The target was the ABM domain-containing protein, a bacterial protein.

Target sequence: MQISHDSGLCTVIVTVDGAPEHLAEAAEHASQGLRRFAGFPGFVAGATHRSADGARLVQYLQWRSEADHQACMADPSWAADPSSQRFMAQMQAGEIAVDVRVYTVAAQAEGE

Starting binder sequence: QIFSIFRKSKKGSKSRRKLREELRKYESQFKKALKILKKFEKNGAPPSAIRFIKQFLKQLLVLIKKIKKKIAKLQ

This is the structural model for those sequences.
């Protein structure tokens, strides 16, 4: 994954907290989501991260603009996906807690 | 299925039944998601979690509206 310092880029970070046994399914949903994001206009890059203790997933996404991100999230195909429906069921049961926030890149450095 | 020259009224009845089944499925999911939203609002869930559920509800409304439109065209 590459982090770009283009001031126009929209960064979206999704955090999913839960017991490790509940996060296995959420991780699969997130992986499928990455492949689908690539099919939408304006997607730049993304990665899903797992915490060392297994109790948190973090999905980092970059979009060319906030409008591109919003257009992707507005697409009804997400709600038609059984994986999304199971994800909502996990939220309802209290098995996972989801946070989604939007950012701009404030600073960046690259390694060799 | 999008044939240029004529309607498929008999095939439309089978297609309508499948669309009605989908409609019931999404209406059920909408009710479930709305229940989650109300619970989260009552319990003071973080704004980002509430926004996530509202986005899912919006996606469902689009699907429901599209399916109802398709069913109407088959009548």
């Amino acid at each position: 994954m590459q982090i770009s310092h283009d001031s126009g880029l929209c960064t979206v970070i999704v955090t999913v907290d839960g017991a490790p046994e509940h996060l296995a399914e959420a991780a699969e949903h997130a992986s499928q989501g990455l492949r689908r994001f690539a099919g939408f206009p304006g997607f730049v890059a993304g990665a899903t991260h797992r915490s060392a203790d297994g109790a948190r997933l973090v999905q980092y996404l970059q979009w060319r603009s906030e409008a591109d991100h919003q257009a992707c999230m507005a697409d009804p195909s997400w709600a038609a996906d059984p994986s999304s429906q199971r994800f909502m069921a996990q939220m309802q049961a209290g098995e996972i807690a989801v946070d989604v926030r939007v950012y701009t890149v404030a600073a960046q450095a690259e390694g060799e | 299925q999008i044939f240029s020259i004529f309607r498929k009224s008999k095939k439309g009845s089978k297609s309508r039944r499948k669309l009605r089944e989908e409609l019931r499925k999404y209406e059920s999911q909408f009710k479930k998601a709305l229940k989650i939203l109300k619970k989260f609002e009552k319990n003071g869930a973080p704004p980002s979690a509430i926004r996530f559920i509202k986005q899912f509800l919006k996606q469902l409304l689009v699907l429901i509206k599209k399916i109802k439109k398709k069913i109407a065209k088959l009548q």

The structures and outcomes below were all computed, so each result is a predicted change in binding and not a measured one.

The first trial, made on the starting design as the incumbent, was Y26I/K35Y. It was evaluated for its effect on binding to the target, and the predicted call was strongly unfavorable. Both residues lie in the binder's helix 1. Y26 had rested against the target's A80, while K35 had held no steady contact. The variant gave no trustworthy placement on the target, so its new contacts cannot be described. Isoleucine lacks tyrosine's aromatic ring, which may have weakened the hold on A80, but the two substitutions were not separated. The incumbent stayed.

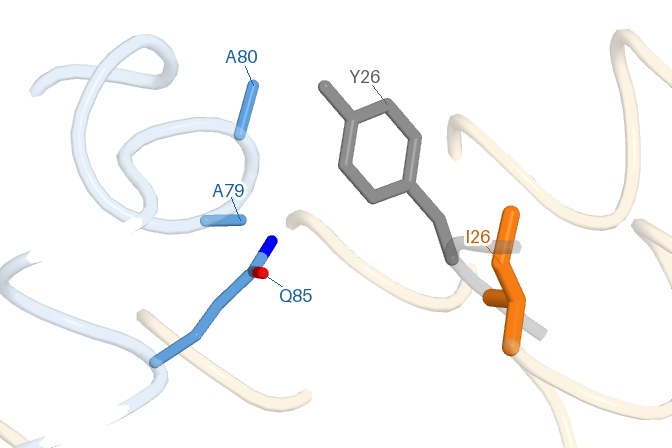
Close-up of Y26I, with the old side chain in gray, the new one in orange and the target's A79, A80 and Q85 in blue. Each close-up shows one of several predicted models, with close polar atoms joined by dashes; some don't hold up in repeat predictions, and the text doesn't count them.

The second trial paired Y26K with F40Y, both in helix 1. The variant's predicted binding to the target was weaker than that of the incumbent. In the incumbent, Y26 covered the target's A80 and F40 lay against its M91. No reliable arrangement emerged for the variant. Lysine put a charge where an aromatic ring had met a small nonpolar residue, a plausible cost, although F40Y may have contributed. The starting design was kept.

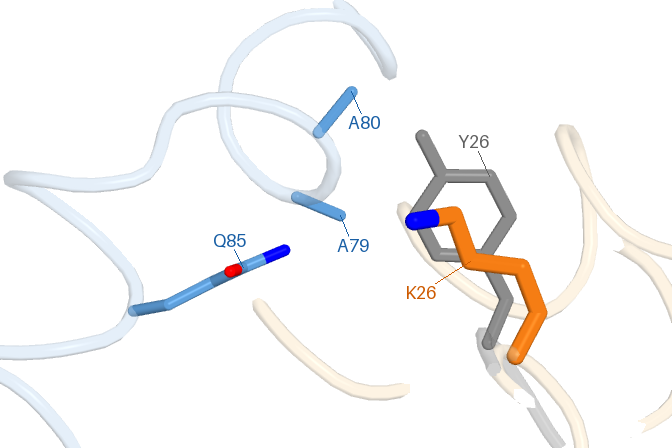
Close-up of Y26K beside the target's A79, A80 and Q85.

F52N/L63F came next, with both substitutions in helix 2. It was predicted to render the binder far less potent than the incumbent at binding the target. F52 had been packed among the target's F87, M88 and M91, and L63 had touched P76, A79 and A80. The model could not place the variant with confidence. Asparagine is small and polar, and so probably a poor replacement for phenylalanine among those nonpolar side chains. The share owed to L63F is unknown, and the incumbent was unchanged.

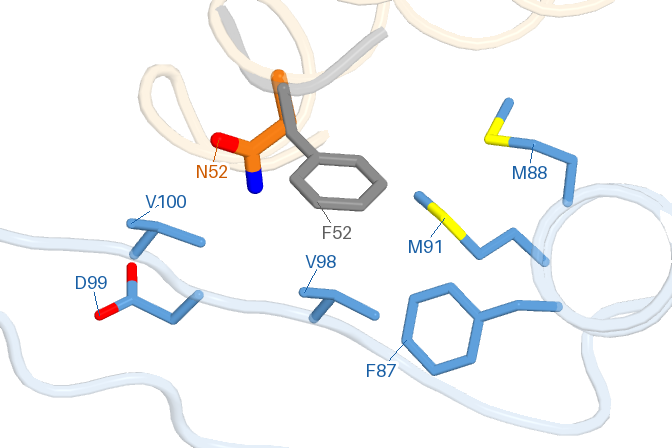
Close-up of F52N, laid onto the earlier design's pose, with the target's F87, M88, M91, V98, D99 and V100.

The fourth trial tested K25Y/Q59E, and the binder was predicted to bind the target less readily. K25, in helix 1, had made no steady contact. Q59, in helix 2, had packed on the target's P76, and its side chain had hydrogen-bonded to the backbone of M73. What replaced these contacts is uncertain, because the predicted complex was unreliable. Glutamate brings a negative charge close to the target's D75, which may have been unwelcome. Neither substitution was carried forward.

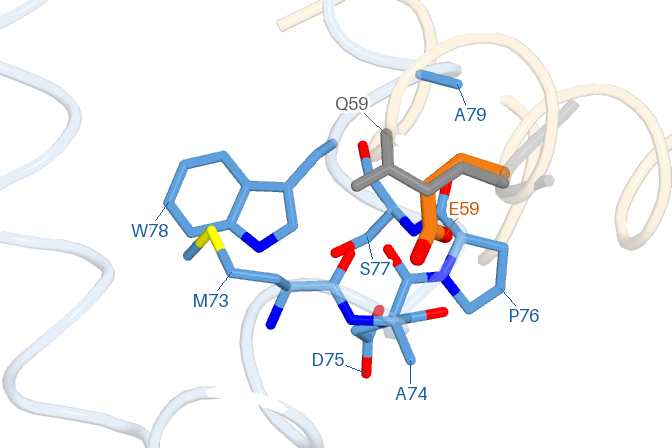
Close-up of Q59E, laid onto the earlier design's pose, with the target's M73, A74, D75, P76, S77, W78 and A79.

S48I/I53E followed, again in helix 2. By the model's reckoning, this variant was a much weaker binder than the incumbent. S48 had packed on and hydrogen-bonded to the target's D99, and I53 had packed on M88. The variant settled into no dependable pose. Isoleucine's side chain cannot hydrogen-bond and glutamate's is charged, so each substitution probably set the wrong polarity against its neighbor. The pair was dropped.

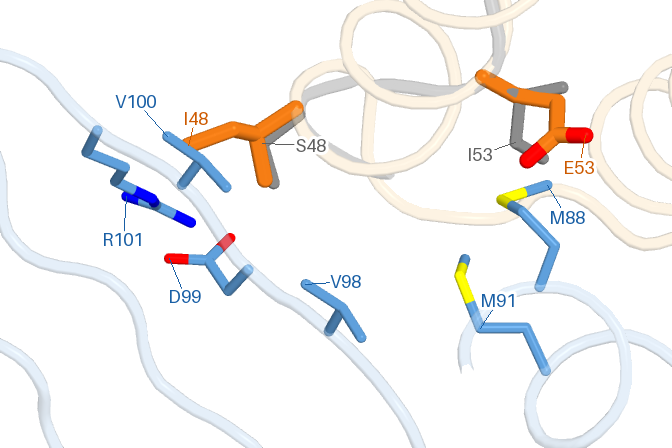
Close-up of S48I and I53E, laid onto the earlier design's pose, with the target's M88, M91, V98, D99, V100 and R101.

I36H/F56I was evaluated for its effect on binding to the target, and the predicted call was strongly unfavorable. I36, in helix 1, had packed on the target's M88 and Q92; F56, in helix 2, had packed on A79 and M88. Once more the docked position could not be trusted. The trial replaced a nonpolar side chain with a more polar one at 36 and removed an aromatic ring at 56, and either loss could have mattered. The starting design remained the incumbent.

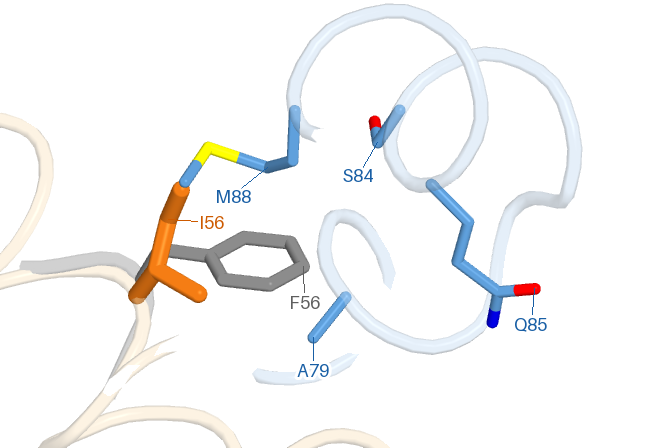
Close-up of F56I, laid onto the earlier design's pose, with the target's A79, S84, Q85 and M88.

The seventh trial, F56Y/L63I, stayed within helix 2. The variant's predicted binding to the target was far stronger than that of the incumbent. Y56 kept the contacts of F56 with the target's A79 and M88, while I63 held A79 and A80 but gave up P76. Elsewhere, K32 gained Q92, I36 gained M91 and P46 gained R101; S48 lost its hydrogen bond to D99, F52 lost F87 and I53 lost M88. This mixed exchange does not explain so large a gain, nor does it show which substitution was responsible. Both were carried forward in the new incumbent.

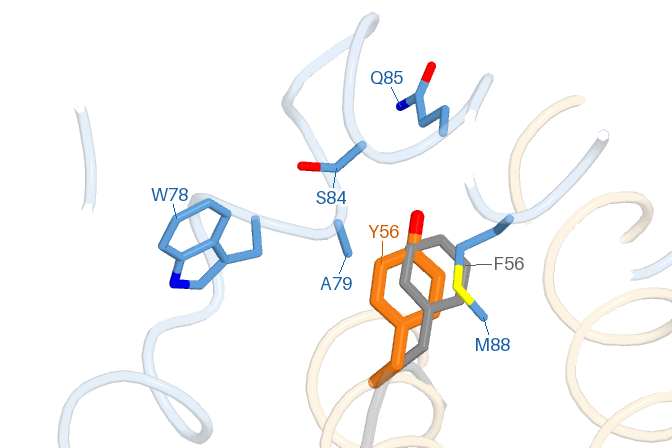
Close-up of F56Y with the target's W78, A79, S84, Q85 and M88.

F40Y returned in the eighth trial, now joined by L60M in helix 2. The pair was predicted to render the binder far less potent than the incumbent at binding the target. F40 had packed on the target's M91; Y40 instead hydrogen-bonded through its side chain to the backbone of M91. M60 only grazed A79, which L60 had packed against. S48 regained D99 and F52 regained F87, but K32 lost Q92, I36 lost M91 and P46 lost R101. The lost packing may have outweighed the new polar contacts. The incumbent held.

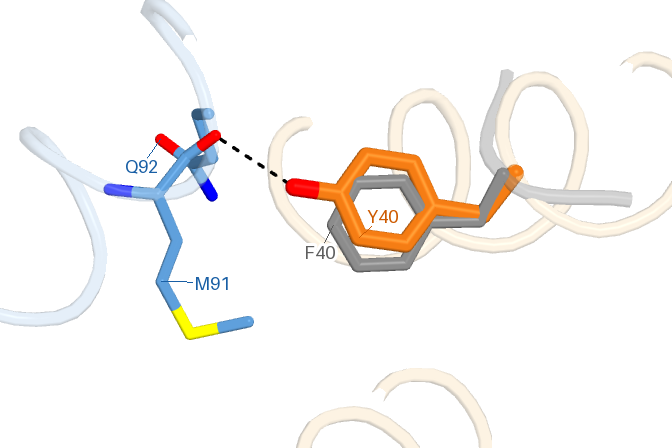
Close-up of F40Y, with the old binder laid onto the new pose, beside the target's M91 and Q92.

With I36Q/R51M, the binder was predicted to bind the target far less readily. I36 had packed on the target's M88, M91 and Q92, whereas Q36 merely brushed Q92. In helix 2, R51 had made only marginal contacts, and M51 made none that were steady. F52 gained F87, I53 gained M91 and I63 gained P76, but P46 lost R101, Q59 lost D75 and the backbone hydrogen bond between A49 and V100 disappeared. Polar glutamine was probably a poor match for the two methionines. The variant was not adopted.

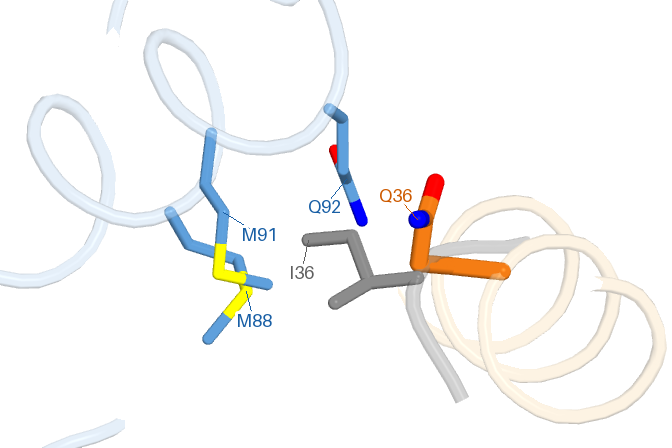
Close-up of I36Q with the target's M88, M91 and Q92.

The tenth trial combined K35E with Y56F. By the model's reckoning, it was a much weaker binder than the incumbent. F56 packed on the target's A79 and M88 just as Y56 had, and K35 had only skimmed Q92. Q55 gained a hydrogen bond to the backbone of M73, but Q29 lost Q85, P46 lost R101 and S48 lost its hydrogen bond to the backbone of V100. The contacts at 56 do not show why the tyrosine might matter, and the charge reversal at 35 could also have been to blame. The incumbent was retained.

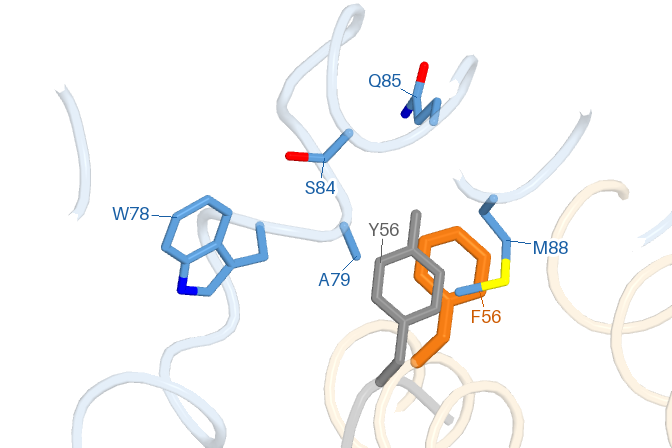
Close-up of Y56F with the target's W78, A79, S84, Q85 and M88.

K32D/A49T was evaluated for its effect on binding to the target, and the predicted call was favorable. D32, in helix 1, still packed on the target's Q92, as K32 had. T49, in helix 2, preserved the backbone hydrogen bond with V100 and added one from its side chain to the backbone of the same residue. S48 lost its packing on R101. The added hydrogen bond may have helped, though the effect of K32D was not isolated. Both substitutions entered the new incumbent.

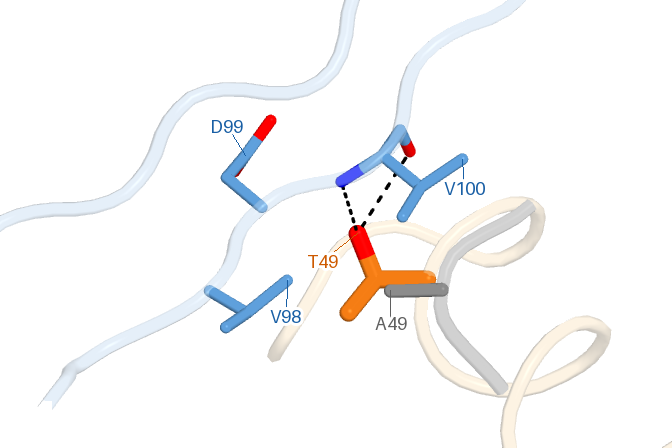
Close-up of A49T with the target's V98, D99 and V100.

The next trial, R51I/V62F, changed two helix 2 residues. Its predicted binding to the target was on par with that of the incumbent. R51 had skirted the target's E66 and Q70, and I51 touched M73 just as lightly. F62 packed on P76, as V62 had. With so little changed at the interface, a neutral result is unsurprising. The incumbent was not replaced.

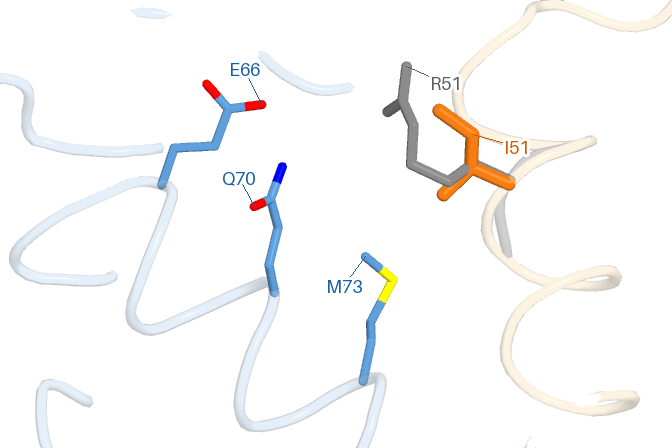
Close-up of R51I with the target's E66, Q70 and M73.

Q29M/S48E was predicted to leave the binder about as potent as the incumbent at binding the target. M29, in helix 1, packed on the target's Q85, as Q29 had. In helix 2, the side chain of S48 had hydrogen-bonded to the backbone of V100; that of E48 bonded instead to the backbone of V102, and E48 also packed on R101 and V102. K25 gained a hydrogen bond to Q85. One backbone hydrogen bond had been exchanged for another at 48, which may be why little changed overall. The substitutions were not carried forward.

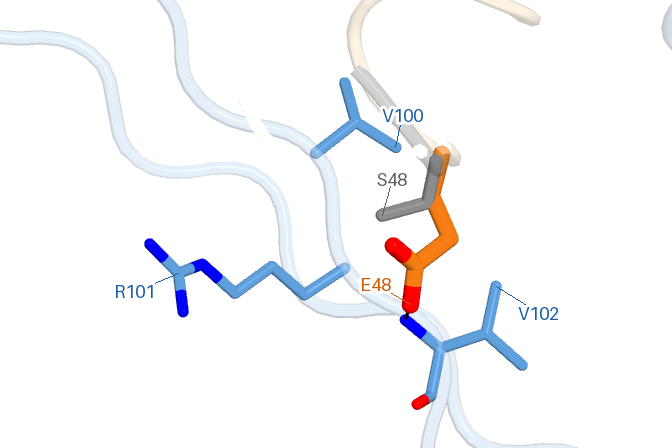
Close-up of S48E with the target's V100, R101 and V102.

T49I/Y56R altered two helix 2 positions, and the binder was predicted to bind the target far less readily. T49 had hydrogen-bonded to V100 through both its backbone and its side chain, and Y56 had packed on A79 and M88. The variant's pose was too uncertain to read. Isoleucine cannot replace the side-chain hydrogen bond, and arginine brings charge to a largely nonpolar contact; either could have done harm. The incumbent stood.

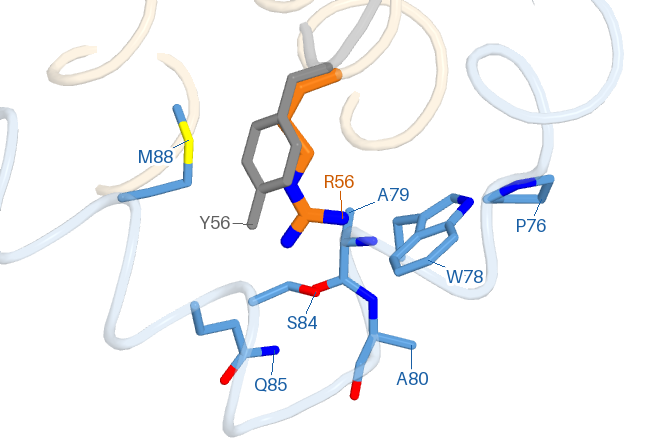
Close-up of Y56R, laid onto the earlier design's pose, with the target's P76, W78, A79, A80, S84, Q85 and M88.

F52K/Q59I also fell in helix 2. By the model's reckoning, it was a much weaker binder than the incumbent. F52 had packed on the target's M88, M91 and V100. Q59 had packed on D75, P76 and A79, with side-chain hydrogen bonds to the backbone of M73 and A79. No credible complex was predicted for the variant. Lysine's charge suits the nonpolar cluster poorly, and isoleucine cannot form glutamine's hydrogen bonds, so both substitutions were plausible liabilities. Neither was kept.

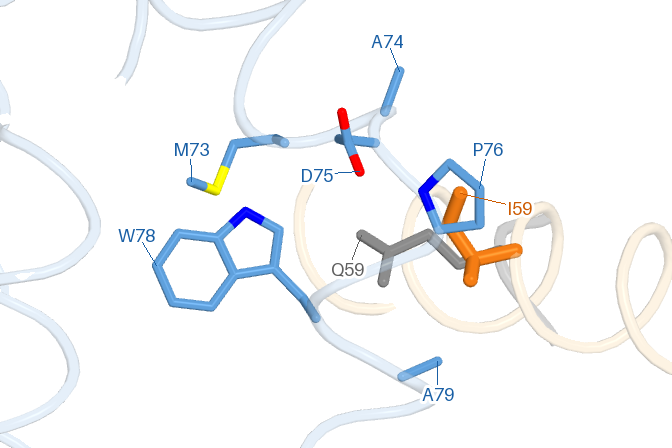
Close-up of Q59I, laid onto the earlier design's pose, with the target's M73, A74, D75, P76, W78 and A79.

K35L/F52L was evaluated for its effect on binding to the target, and the predicted call was strongly unfavorable. L35 lost the slight contact K35 had made with Q92. L52 packed on the target's V98 and V100 but no longer on M88 or M91. S48 and T49 gained contacts with the strand residues V98, D99 and V100, while D32 lost Q92, I36 lost M91 and P46 lost R101. Leucine is nonpolar but smaller than phenylalanine and has no ring, which may explain the lost methionine contacts. The incumbent was unchanged.

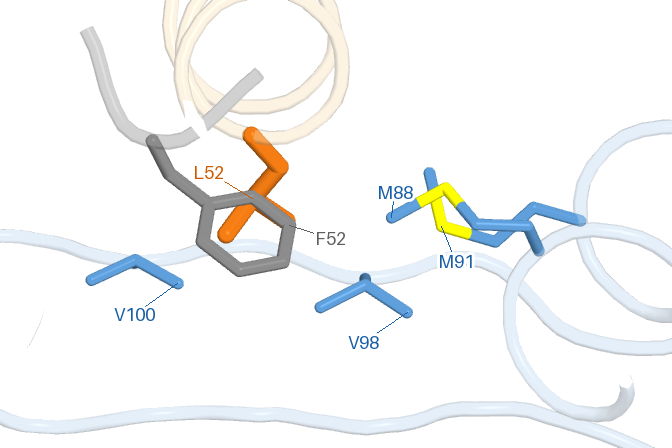
Close-up of F52L with the target's M88, M91, V98 and V100.

The last trial, Q29L/F40Y, returned to helix 1. Its predicted binding to the target was stronger than that of the incumbent. L29 packed on the target's Q85, as Q29 had. Y40 kept the packing of F40 on M91 and added a side-chain hydrogen bond to the backbone of V98. I36 gained M88, and the side chain of K39 gained hydrogen bonds to the backbone of M91 and Q92. Here tyrosine added a polar contact without losing its packing, a likely advantage, though Q29L may have shared in the gain. Both substitutions were adopted.

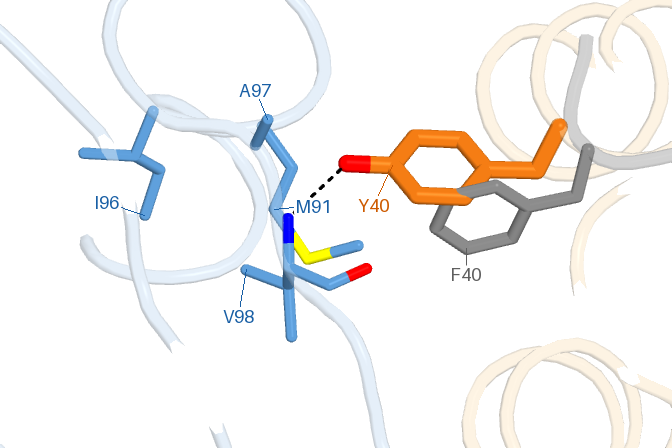
Close-up of F40Y with the target's M91, I96, A97 and V98.

This variant was the best design overall, with predicted binding far stronger than that of the starting design. It carried Q29L, K32D, F40Y, A49T, F56Y and L63I.

Final binder sequence: QIFSIFRKSKKGSKSRRKLREELRKYESLFKDALKILKKYEKNGAPPSTIRFIKQYLKQLLVIIKKIKKKIAKLQ

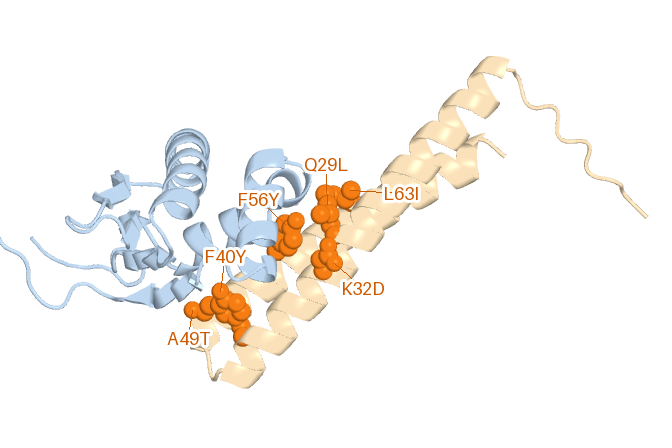
The whole final complex, with the target in pale blue, the binder in pale orange and the side chains that differ from the start as orange spheres.

Taken together, the predictions favored a binder that set a nonpolar, partly aromatic face against the target's helices and hydrogen-bonded to the backbone of its strand residues. The firmest case was position 52, where phenylalanine met M88 and M91, and asparagine, lysine and leucine all accompanied large losses. Position 36 favored isoleucine over histidine or glutamine, and position 26 favored tyrosine over isoleucine or lysine. At 56, tyrosine was present in every improved design, and isoleucine, phenylalanine and arginine all came with large losses, though always alongside a second substitution. Position 59 favored glutamine, which reached the backbone of M73 and A79, over glutamate or isoleucine. Threonine at 49 looked useful for its hydrogen bonds to V100. Tyrosine at 40 depended on context: it came with two losses before it came with a gain. Positions 29, 48, 51 and 62 tolerated some change, although isoleucine at 48 and methionine at 51 appeared in losing pairs. The predictions advised against placing charge or small polar groups among the target's methionines and alanines, and against giving up side chains that hydrogen-bond to its backbone. Because substitutions were always tried in pairs, each of these preferences remains provisional.